# Nanobody design against a Vibrio DUF6678 family protein

The surface this nanobody (VHH) covers on its target, a DUF6678 family protein from Vibrio, is a short helix, the loop leading into it and a second loop nearby. The target sequence may be a single domain of the protein. Nothing here is assayed: every structure and outcome comes from computational prediction.

Target: MLSVMNKTKWNELRLKMSELEVHSPKWRTKDIESGHISEWDGDWYYHLELGGFRCIEWVELKTKGSIHHELIRVELQKINLPGNEIKNGFRVYGYIADGQFVDYV

Starting nanobody: EVQLQESGGGLVQAGGSLRLSCAASGRTSGISHTGWFRQAPGKEREFVAEINASGSSTYYADSVKGRFTISRDNAKNTVYLQMNSLKPEDTAVYYCAALVTSGPRRVYWGQGTQVTVSS

In silico complex, binder last:
């Protein structure tokens, strides 16, 4: 697995999503070691940072409808993160497989 | 550019009904989706309902399914939210939003209309 994020980019995402307040999407993570997928969480500021960022294979952001999806897309594009759209959300990668193409949101 | 004007808010007793309107003007042909959000005092703004341009697809928050109906009249460039069986927890400022995709993607917002449900 190849790392495609760093602490600076993770904090930029964390703080930006926290700043959205009323539009802040819920998130969940996949652990790169265990493969465990967390429950959906609404606390970007304190909870995403717990345990550090090194074990995050990806984080998914959940959106509600096309208008909310676009609001989140605009903010993610400002950060320029490795990720892609999914149905009703986005996935931002901490790691990718060797040879995997990853787009930027 | 798109301008959105909400109307139809007011005071209503619990169990009552109210119909909100969102009239769109300007370059409305590029609107792909129109929806409603609401924000109660001290709460986060939340999604309520959304309808696509043709009216063929609707999407509702779980908290309003079966009580609220979103619809549109394309001849009038207006989207409606019929709110039935209103509860005090529906009290909020209701905002109309429109997603435009016929160029750079952009969301436009109305100014909001107050809905107050008394017990």
């Amino acid at each position: 697995m190849l790392s495609v994020m760093n602490k600076t980019k993770w904090n930029e995402l964390r703080l930006k999503m926290s700043e959205l307040e009323v539009h802040s999407p819920k998130w969940r993570t996949k652990d790169i070691e265990s493969g465990h997928i967390s429950e959906w969480d609404g606390d970007w500021y304190y909870h995403l940072e717990l345990g550090g960022f090194r074990c995050i294979e990806w984080v998914e952001l959940k959106t509600k409808g096309s208008i909310h999806h676009e609001l989140i897309r605009v903010e993610l594009q400002k950060i320029n993160l490795p990720g892609n759209e999914i149905k009703n959300g986005f996935r931002v990668y901490g790691y990718i497989a060797d040879g995997q193409f990853v787009d930027y949101v | 550019e798109v301008q959105l004007q909400e109307s139809g808010g007011g005071l209503v007793q619990a169990g009552g009904s109210l119909r909100l309107s969102c009239a769109a003007s300007g370059r409305t042909s590029g609107i792909s989706h129109t929806g409603w959000f609401r924000q109660a005092p001290g709460k986060e703004r939340e999604f309520v309902a959304e309808i696509n341009a043709s009216g063929s697809s609707t999407y509702y928050a779980d908290s309003v399914k079966g009580r609220f109906t979103i619809s549109r009249d394309n001849a009038k460039n207006t989207v409606y939210l019929q709110m039935n069986s209103l509860k005090p927890e529906d009290t909020a400022v209701y905002y109309c939003a429109a997603l435009v995709t016929s160029g750079p993607r952009r969301v436009y917002w109305g100014q909001g209309t107050q809905v107050t449900v008394s017990s």

Residues are numbered sequentially along each chain, not by an antibody scheme. At the start, the nanobody's CDRs gather around target residues Lys64 to Leu71, while its framework touches Val22 and His23 as well as part of that stretch. Each mutation is made on the best design so far and compared with it.

## 1. A98D

The A98D variant is predicted to perform worse than the starting design. Ala98 in CDR3 only grazes target Ile67, and with aspartate the complex has no reliable placement. A charge may be hard to accommodate so near a hydrophobic contact. Ala98 stays.

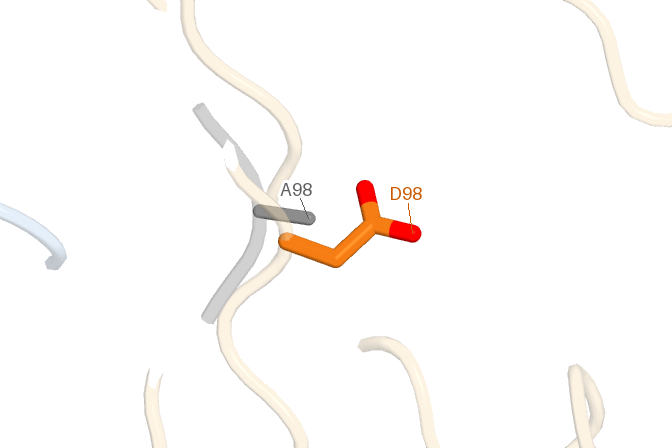
A98D, with no target residue near enough to draw; close-ups show the old side chain in gray, the new one in orange and any target residues in blue. Only one of the repeated predictions is pictured each time, with dashes for its possible hydrogen bonds; the text follows the consensus of the predictions, so the two can differ.

## 2. R106S

Under R106S, predicted affinity barely moves. Neither arginine nor serine at this CDR3 position makes a lasting contact with the target, which fits the indifference. The mutation is not kept.

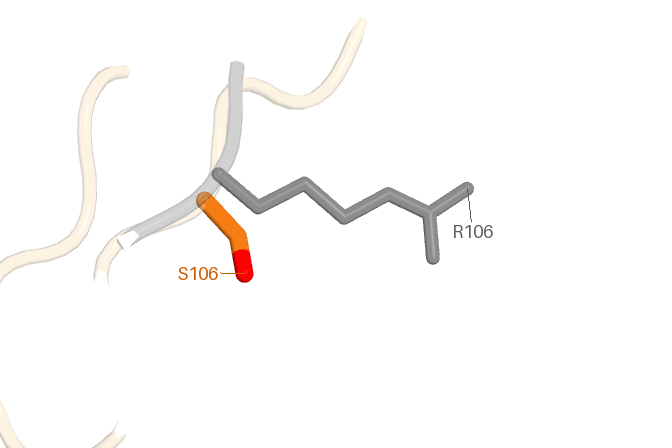
R106S, with no target residue close enough to show.

## 3. L99F

The predicted effect of L99F is much weaker binding. Leu99 in CDR3 lies against target Ser66 and Glu70, whereas the phenylalanine variant has no convincing pose. A rigid ring probably fits poorly where the branched leucine sits. Leu99 stays.

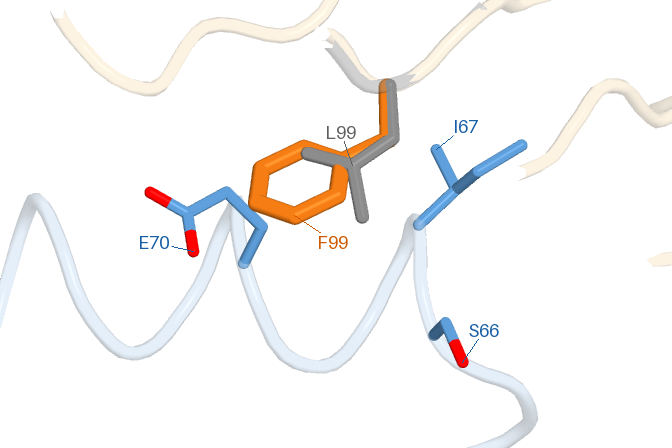
L99F overlaid on the earlier pose, with target Ser66, Ile67 and Glu70.

## 4. V107L

The V107L variant shows reduced binding in the model. Val107 in CDR3 nestles among target Ile67, Glu70 and Leu71; with leucine, the pose becomes uncertain. Both side chains are hydrophobic, so size or shape is the likely problem, and valine is retained.

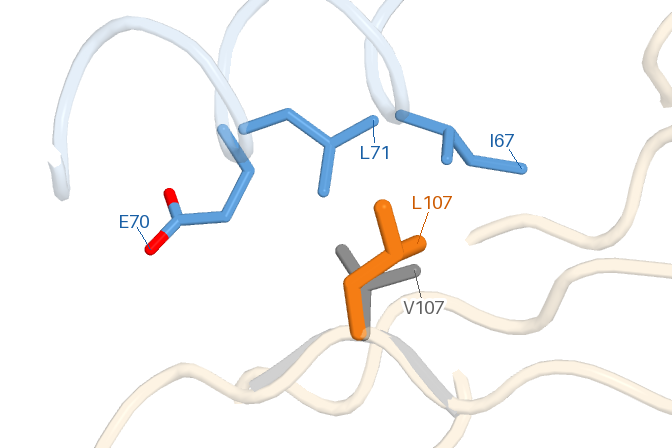
V107L overlaid on the earlier pose, with target Ile67, Glu70 and Leu71.

## 5. E50L

With E50L, the nanobody is a much weaker predicted hit. Glu50 in CDR2 touches target Gly65, Ser66 and Ile67 and hydrogen-bonds to the backbone of the latter two. A carboxylate suits the start of a helix, where backbone NH groups lack partners. Leucine cannot accept these bonds, gives no dependable pose and is dropped.

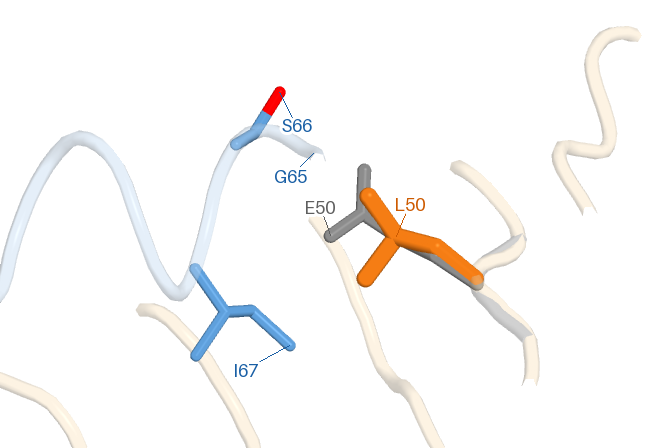
E50L overlaid on the earlier pose, with target Gly65, Ser66 and Ile67.

## 6. A97F

The A97F variant is predicted to perform far worse than the best design so far. Ala97, at the base of CDR3, sits against target Ile67. The model cannot settle on a complex with phenylalanine, suggesting there is little room beyond a methyl group. Ala97 stays.

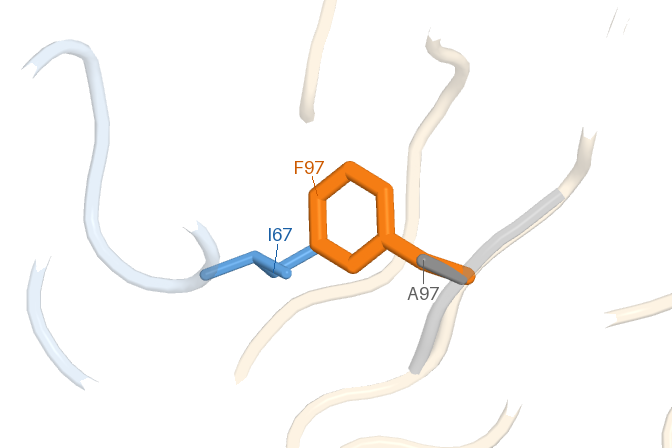
A97F overlaid on the earlier pose, with target Ile67.

## 7. V100T

Under V100T, predicted affinity moves upward. Neither valine nor threonine at this CDR3 position holds a steady contact with the target, so the contacts do not explain the gain. Trading a methyl for a hydroxyl might favor the loop's bound shape. This becomes the best design so far.

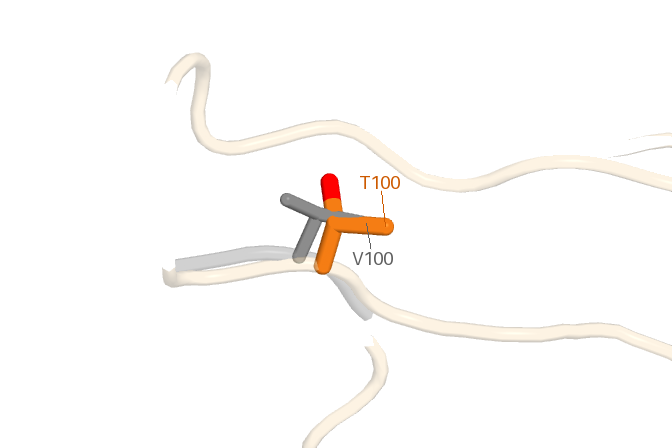
V100T, with no target residue within drawing range.

## 8. E50D

The predicted effect of E50D is that binding gets far weaker. Glu50 bonds to the backbone of target Ser66 and Ile67, but aspartate yields no trustworthy pose. It keeps the charge and is one carbon shorter, so reach appears to matter. Glu50 stays.

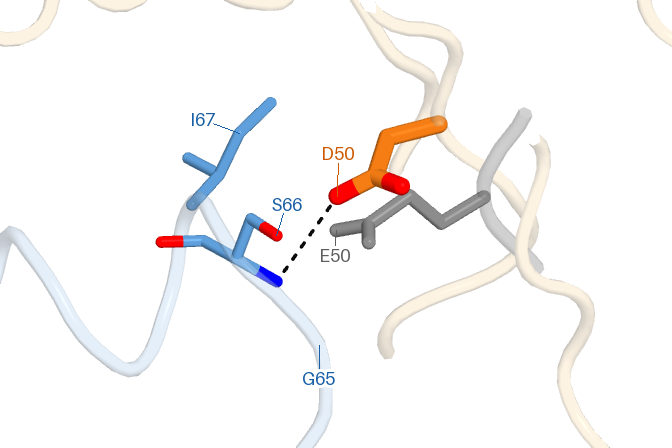
E50D beside target Gly65, Ser66 and Ile67.

## 9. R105L

The R105L variant shows reduced predicted binding. Arg105 in CDR3 rests on target Glu70 and forms a salt bridge with it, despite lying near the like charge of target Arg73. Leucine removes both attraction and repulsion and leaves the pose uncertain, suggesting the salt bridge matters more. Arg105 stays.

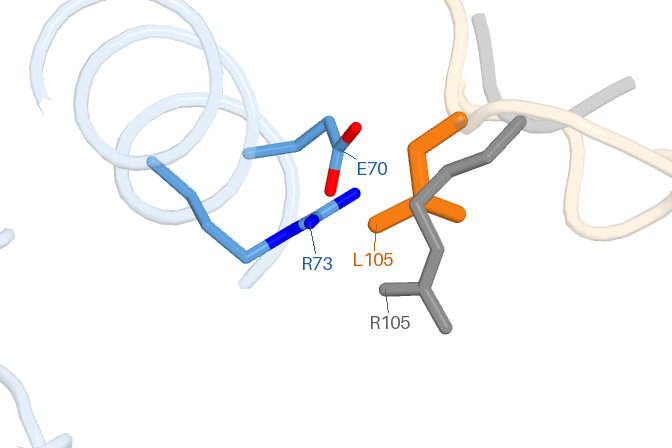
R105L overlaid on the earlier pose, with target Glu70 and Arg73.

## 10. Y59N

Y59N makes a much stronger predicted hit than the best design so far. Tyr59 in CDR2 leans on target Lys64 and Gly65, which asparagine only brushes. Elsewhere, nanobody His33 gains contact with target Ile67, Phe37 with His68 and Glu44 with His23, while Trp109 leaves His23. Removing the bulky ring may let the nanobody settle more closely around the helix. Y59N is carried forward alongside V100T.

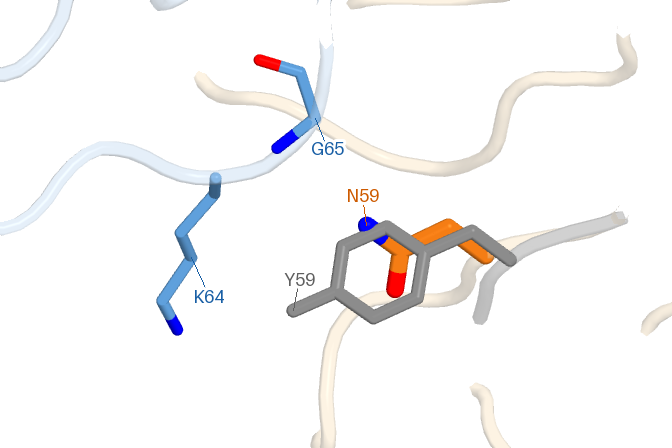
Y59N beside target Lys64 and Gly65.

## 11. E50S

The E50S variant is predicted to perform far worse than the best design so far. Glutamate's bonds to the backbone of target Ser66 and Ile67 give way to an unresolved pose. Serine can hydrogen-bond, but is uncharged and probably too short to substitute. Glu50 stays.

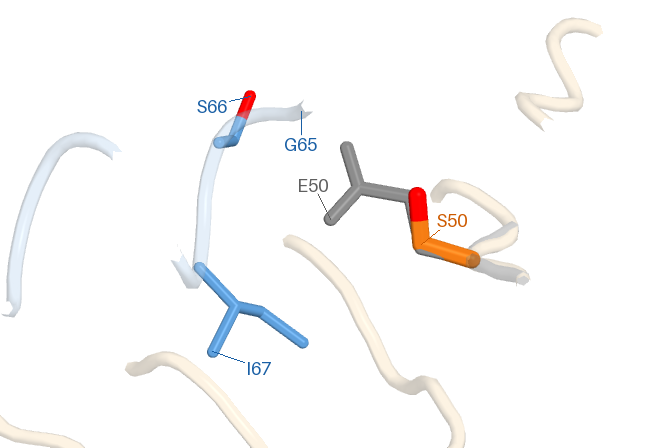
E50S overlaid on the earlier pose, with target Gly65, Ser66 and Ile67.

## 12. R105Y

Under R105Y, modelled affinity falls sharply. Tyrosine offers a hydroxyl but no positive charge to replace the salt bridge from Arg105 to target Glu70, and no reliable complex emerges. The mutation is discarded.

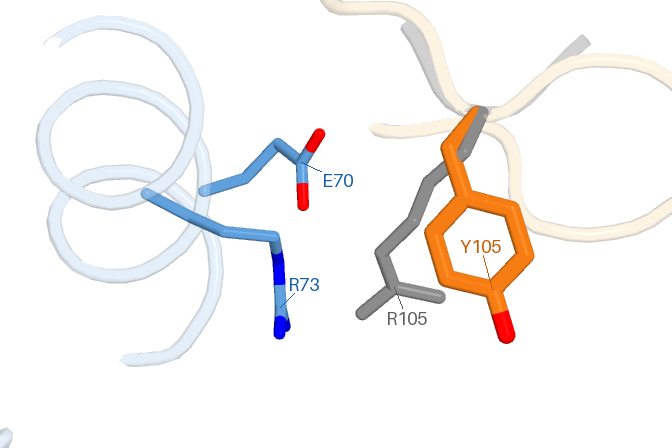
R105Y overlaid on the earlier pose, with target Glu70 and Arg73.

## 13. H33S

The expected effect of H33S is much weaker binding. His33 in CDR1 hydrogen-bonds to target Ser66 and lies against both Ser66 and Ile67; serine keeps only the hydrogen bond. Nanobody Glu50 gains a bond to Ser66 and Trp109 returns to target His23, but Glu44 loses His23 and Arg45 loses its backbone bonds to Glu21 and His23. The ring's bulk seems to help position the whole nanobody, and His33 stays.

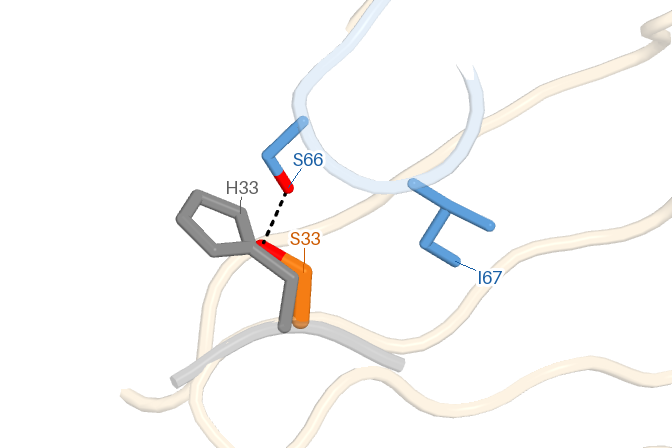
H33S beside target Ser66 and Ile67.

## 14. E50A

The E50A variant shows greatly reduced binding in the prediction. Alanine offers nothing to the backbone of target Ser66 and Ile67, and the pose is again undefined. Together with leucine, aspartate and serine, this suggests the position needs both glutamate's carboxylate and its length. Glu50 stays.

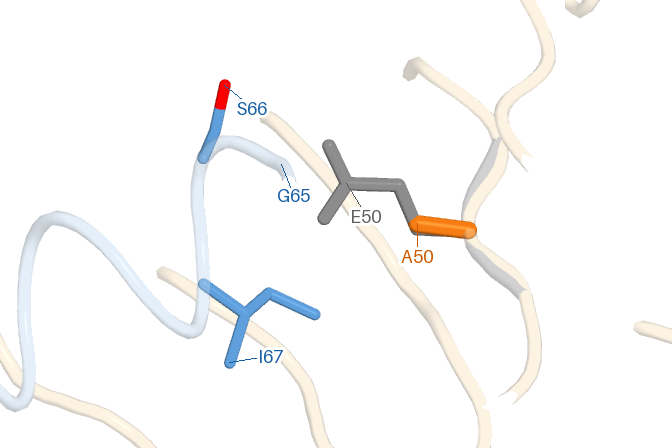
E50A overlaid on the earlier pose, with target Gly65, Ser66 and Ile67.

## 15. R105Q

With R105Q, the nanobody is a far weaker predicted hit. Unlike arginine, glutamine makes no persistent target contact. Nanobody Arg106 takes over the salt bridge to target Glu70 and Leu99 gains Ile67, but Phe37 loses His68, Glu44 loses His23 and Arg45 loses its backbone bond to Glu21. A salt bridge from the neighboring position apparently comes at the expense of the framework's fit. Arg105 stays.

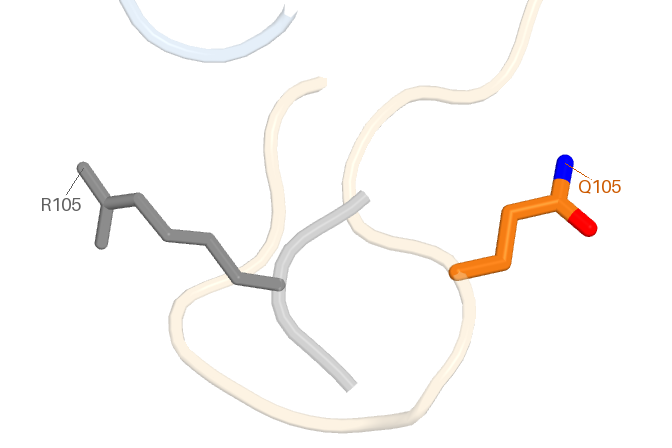
R105Q, with the earlier nanobody overlaid on the new pose and no target residue close enough to draw.

## 16. R105F

The R105F variant is predicted to perform far worse than the best design so far. Phenylalanine could in principle stack against target Arg73, but it cannot pair with Glu70 as arginine does, and the model finds no firm placement. It is not kept.

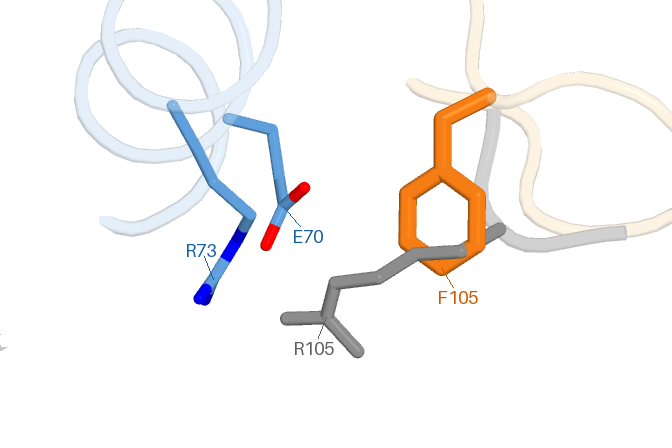
R105F beside target Glu70 and Arg73.

## 17. L99F

Under L99F, now combined with the retained V100T+Y59N, predicted affinity drops steeply. Leucine's contacts with target Ser66 and Glu70 again give way to an uncertain pose. The same result in two backgrounds points to a local misfit of the ring. Leu99 stays.

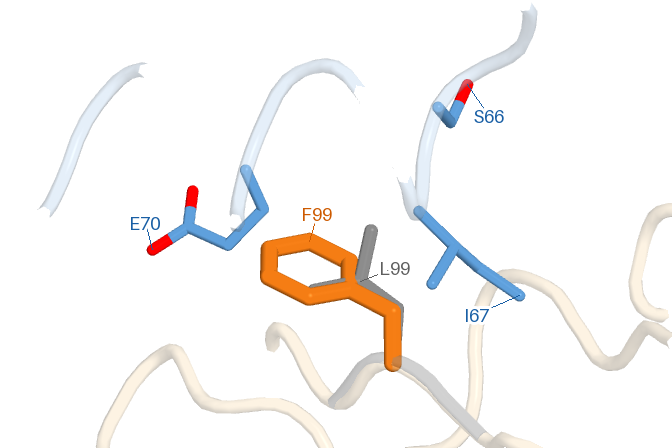
L99F overlaid on the pose of the V100T+Y59N design, with target Ser66, Ile67 and Glu70.

## 18. V107W

The predicted effect of V107W is far weaker binding. Valine fits among target Ile67, Glu70 and Leu71, while tryptophan leaves no credible pose. As with leucine, the larger side chain probably crowds the helix. Val107 stays.

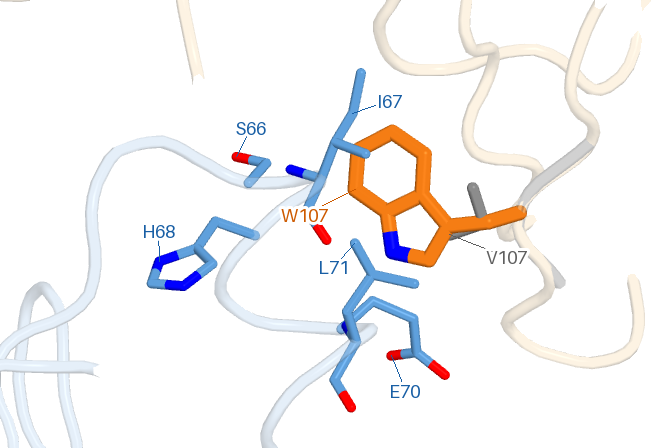
V107W overlaid on the earlier pose, with target Ser66, Ile67, His68, Glu70 and Leu71.

## 19. R105D

The R105D variant shows much lower predicted binding. Aspartate makes no stable target contact where arginine paired with Glu70. Nanobody Glu44 also loses target His23, and Arg45 loses its backbone bonds to Glu21 and His23. A negative charge might suit target Arg73, but every replacement tried here suggests that complementing Glu70 counts for more. Arg105 stays.

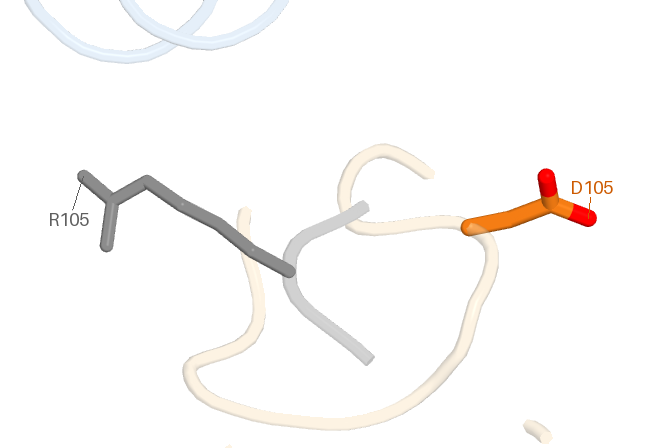
R105D, with the earlier nanobody overlaid on the new pose and no target residue near enough to show.

## The best design

The best design overall is V100T+Y59N, which has a confidently modelled interface and is predicted to bind far better than the start.

Final nanobody: EVQLQESGGGLVQAGGSLRLSCAASGRTSGISHTGWFRQAPGKEREFVAEINASGSSTNYADSVKGRFTISRDNAKNTVYLQMNSLKPEDTAVYYCAALTTSGPRRVYWGQGTQVTVSS

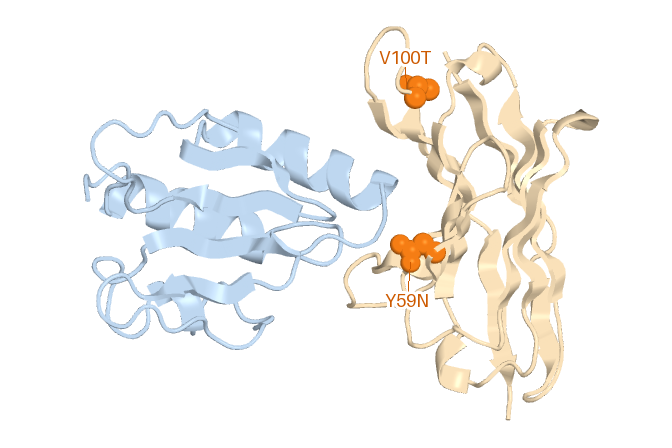
The final complex, with the target in pale blue, the nanobody in pale orange and the side chains of Asn59 and Thr100 as orange spheres.

## What this target wants from a binder

The predictions favor polar anchors along the target helix. Nanobody Glu50 reaches the backbone of Ser66 and Ile67, His33 adds a hydrogen bond to Ser66 and a ring against Ser66 and Ile67, and Arg105 pairs with Glu70. Between them, compact aliphatic side chains suit the helix face: Ala97 on Ile67, Leu99 on Ser66 and Glu70, and Val107 among Ile67, Glu70 and Leu71.

The framework completes the modelled interface, though these positions are untested. Phe37 and Trp109 meet the helix, residues 44 to 47 run along target Glu21 to His23, and Arg45 and Phe47 form backbone hydrogen bonds there.

The predictions also prefer asparagine to tyrosine at nanobody position 59, near target Lys64 and Gly65, and threonine to valine at 100. They argue against extra bulk at 97, 99 or 107, aspartate at 98, shrinking His33, and giving up either Glu50 or Arg105.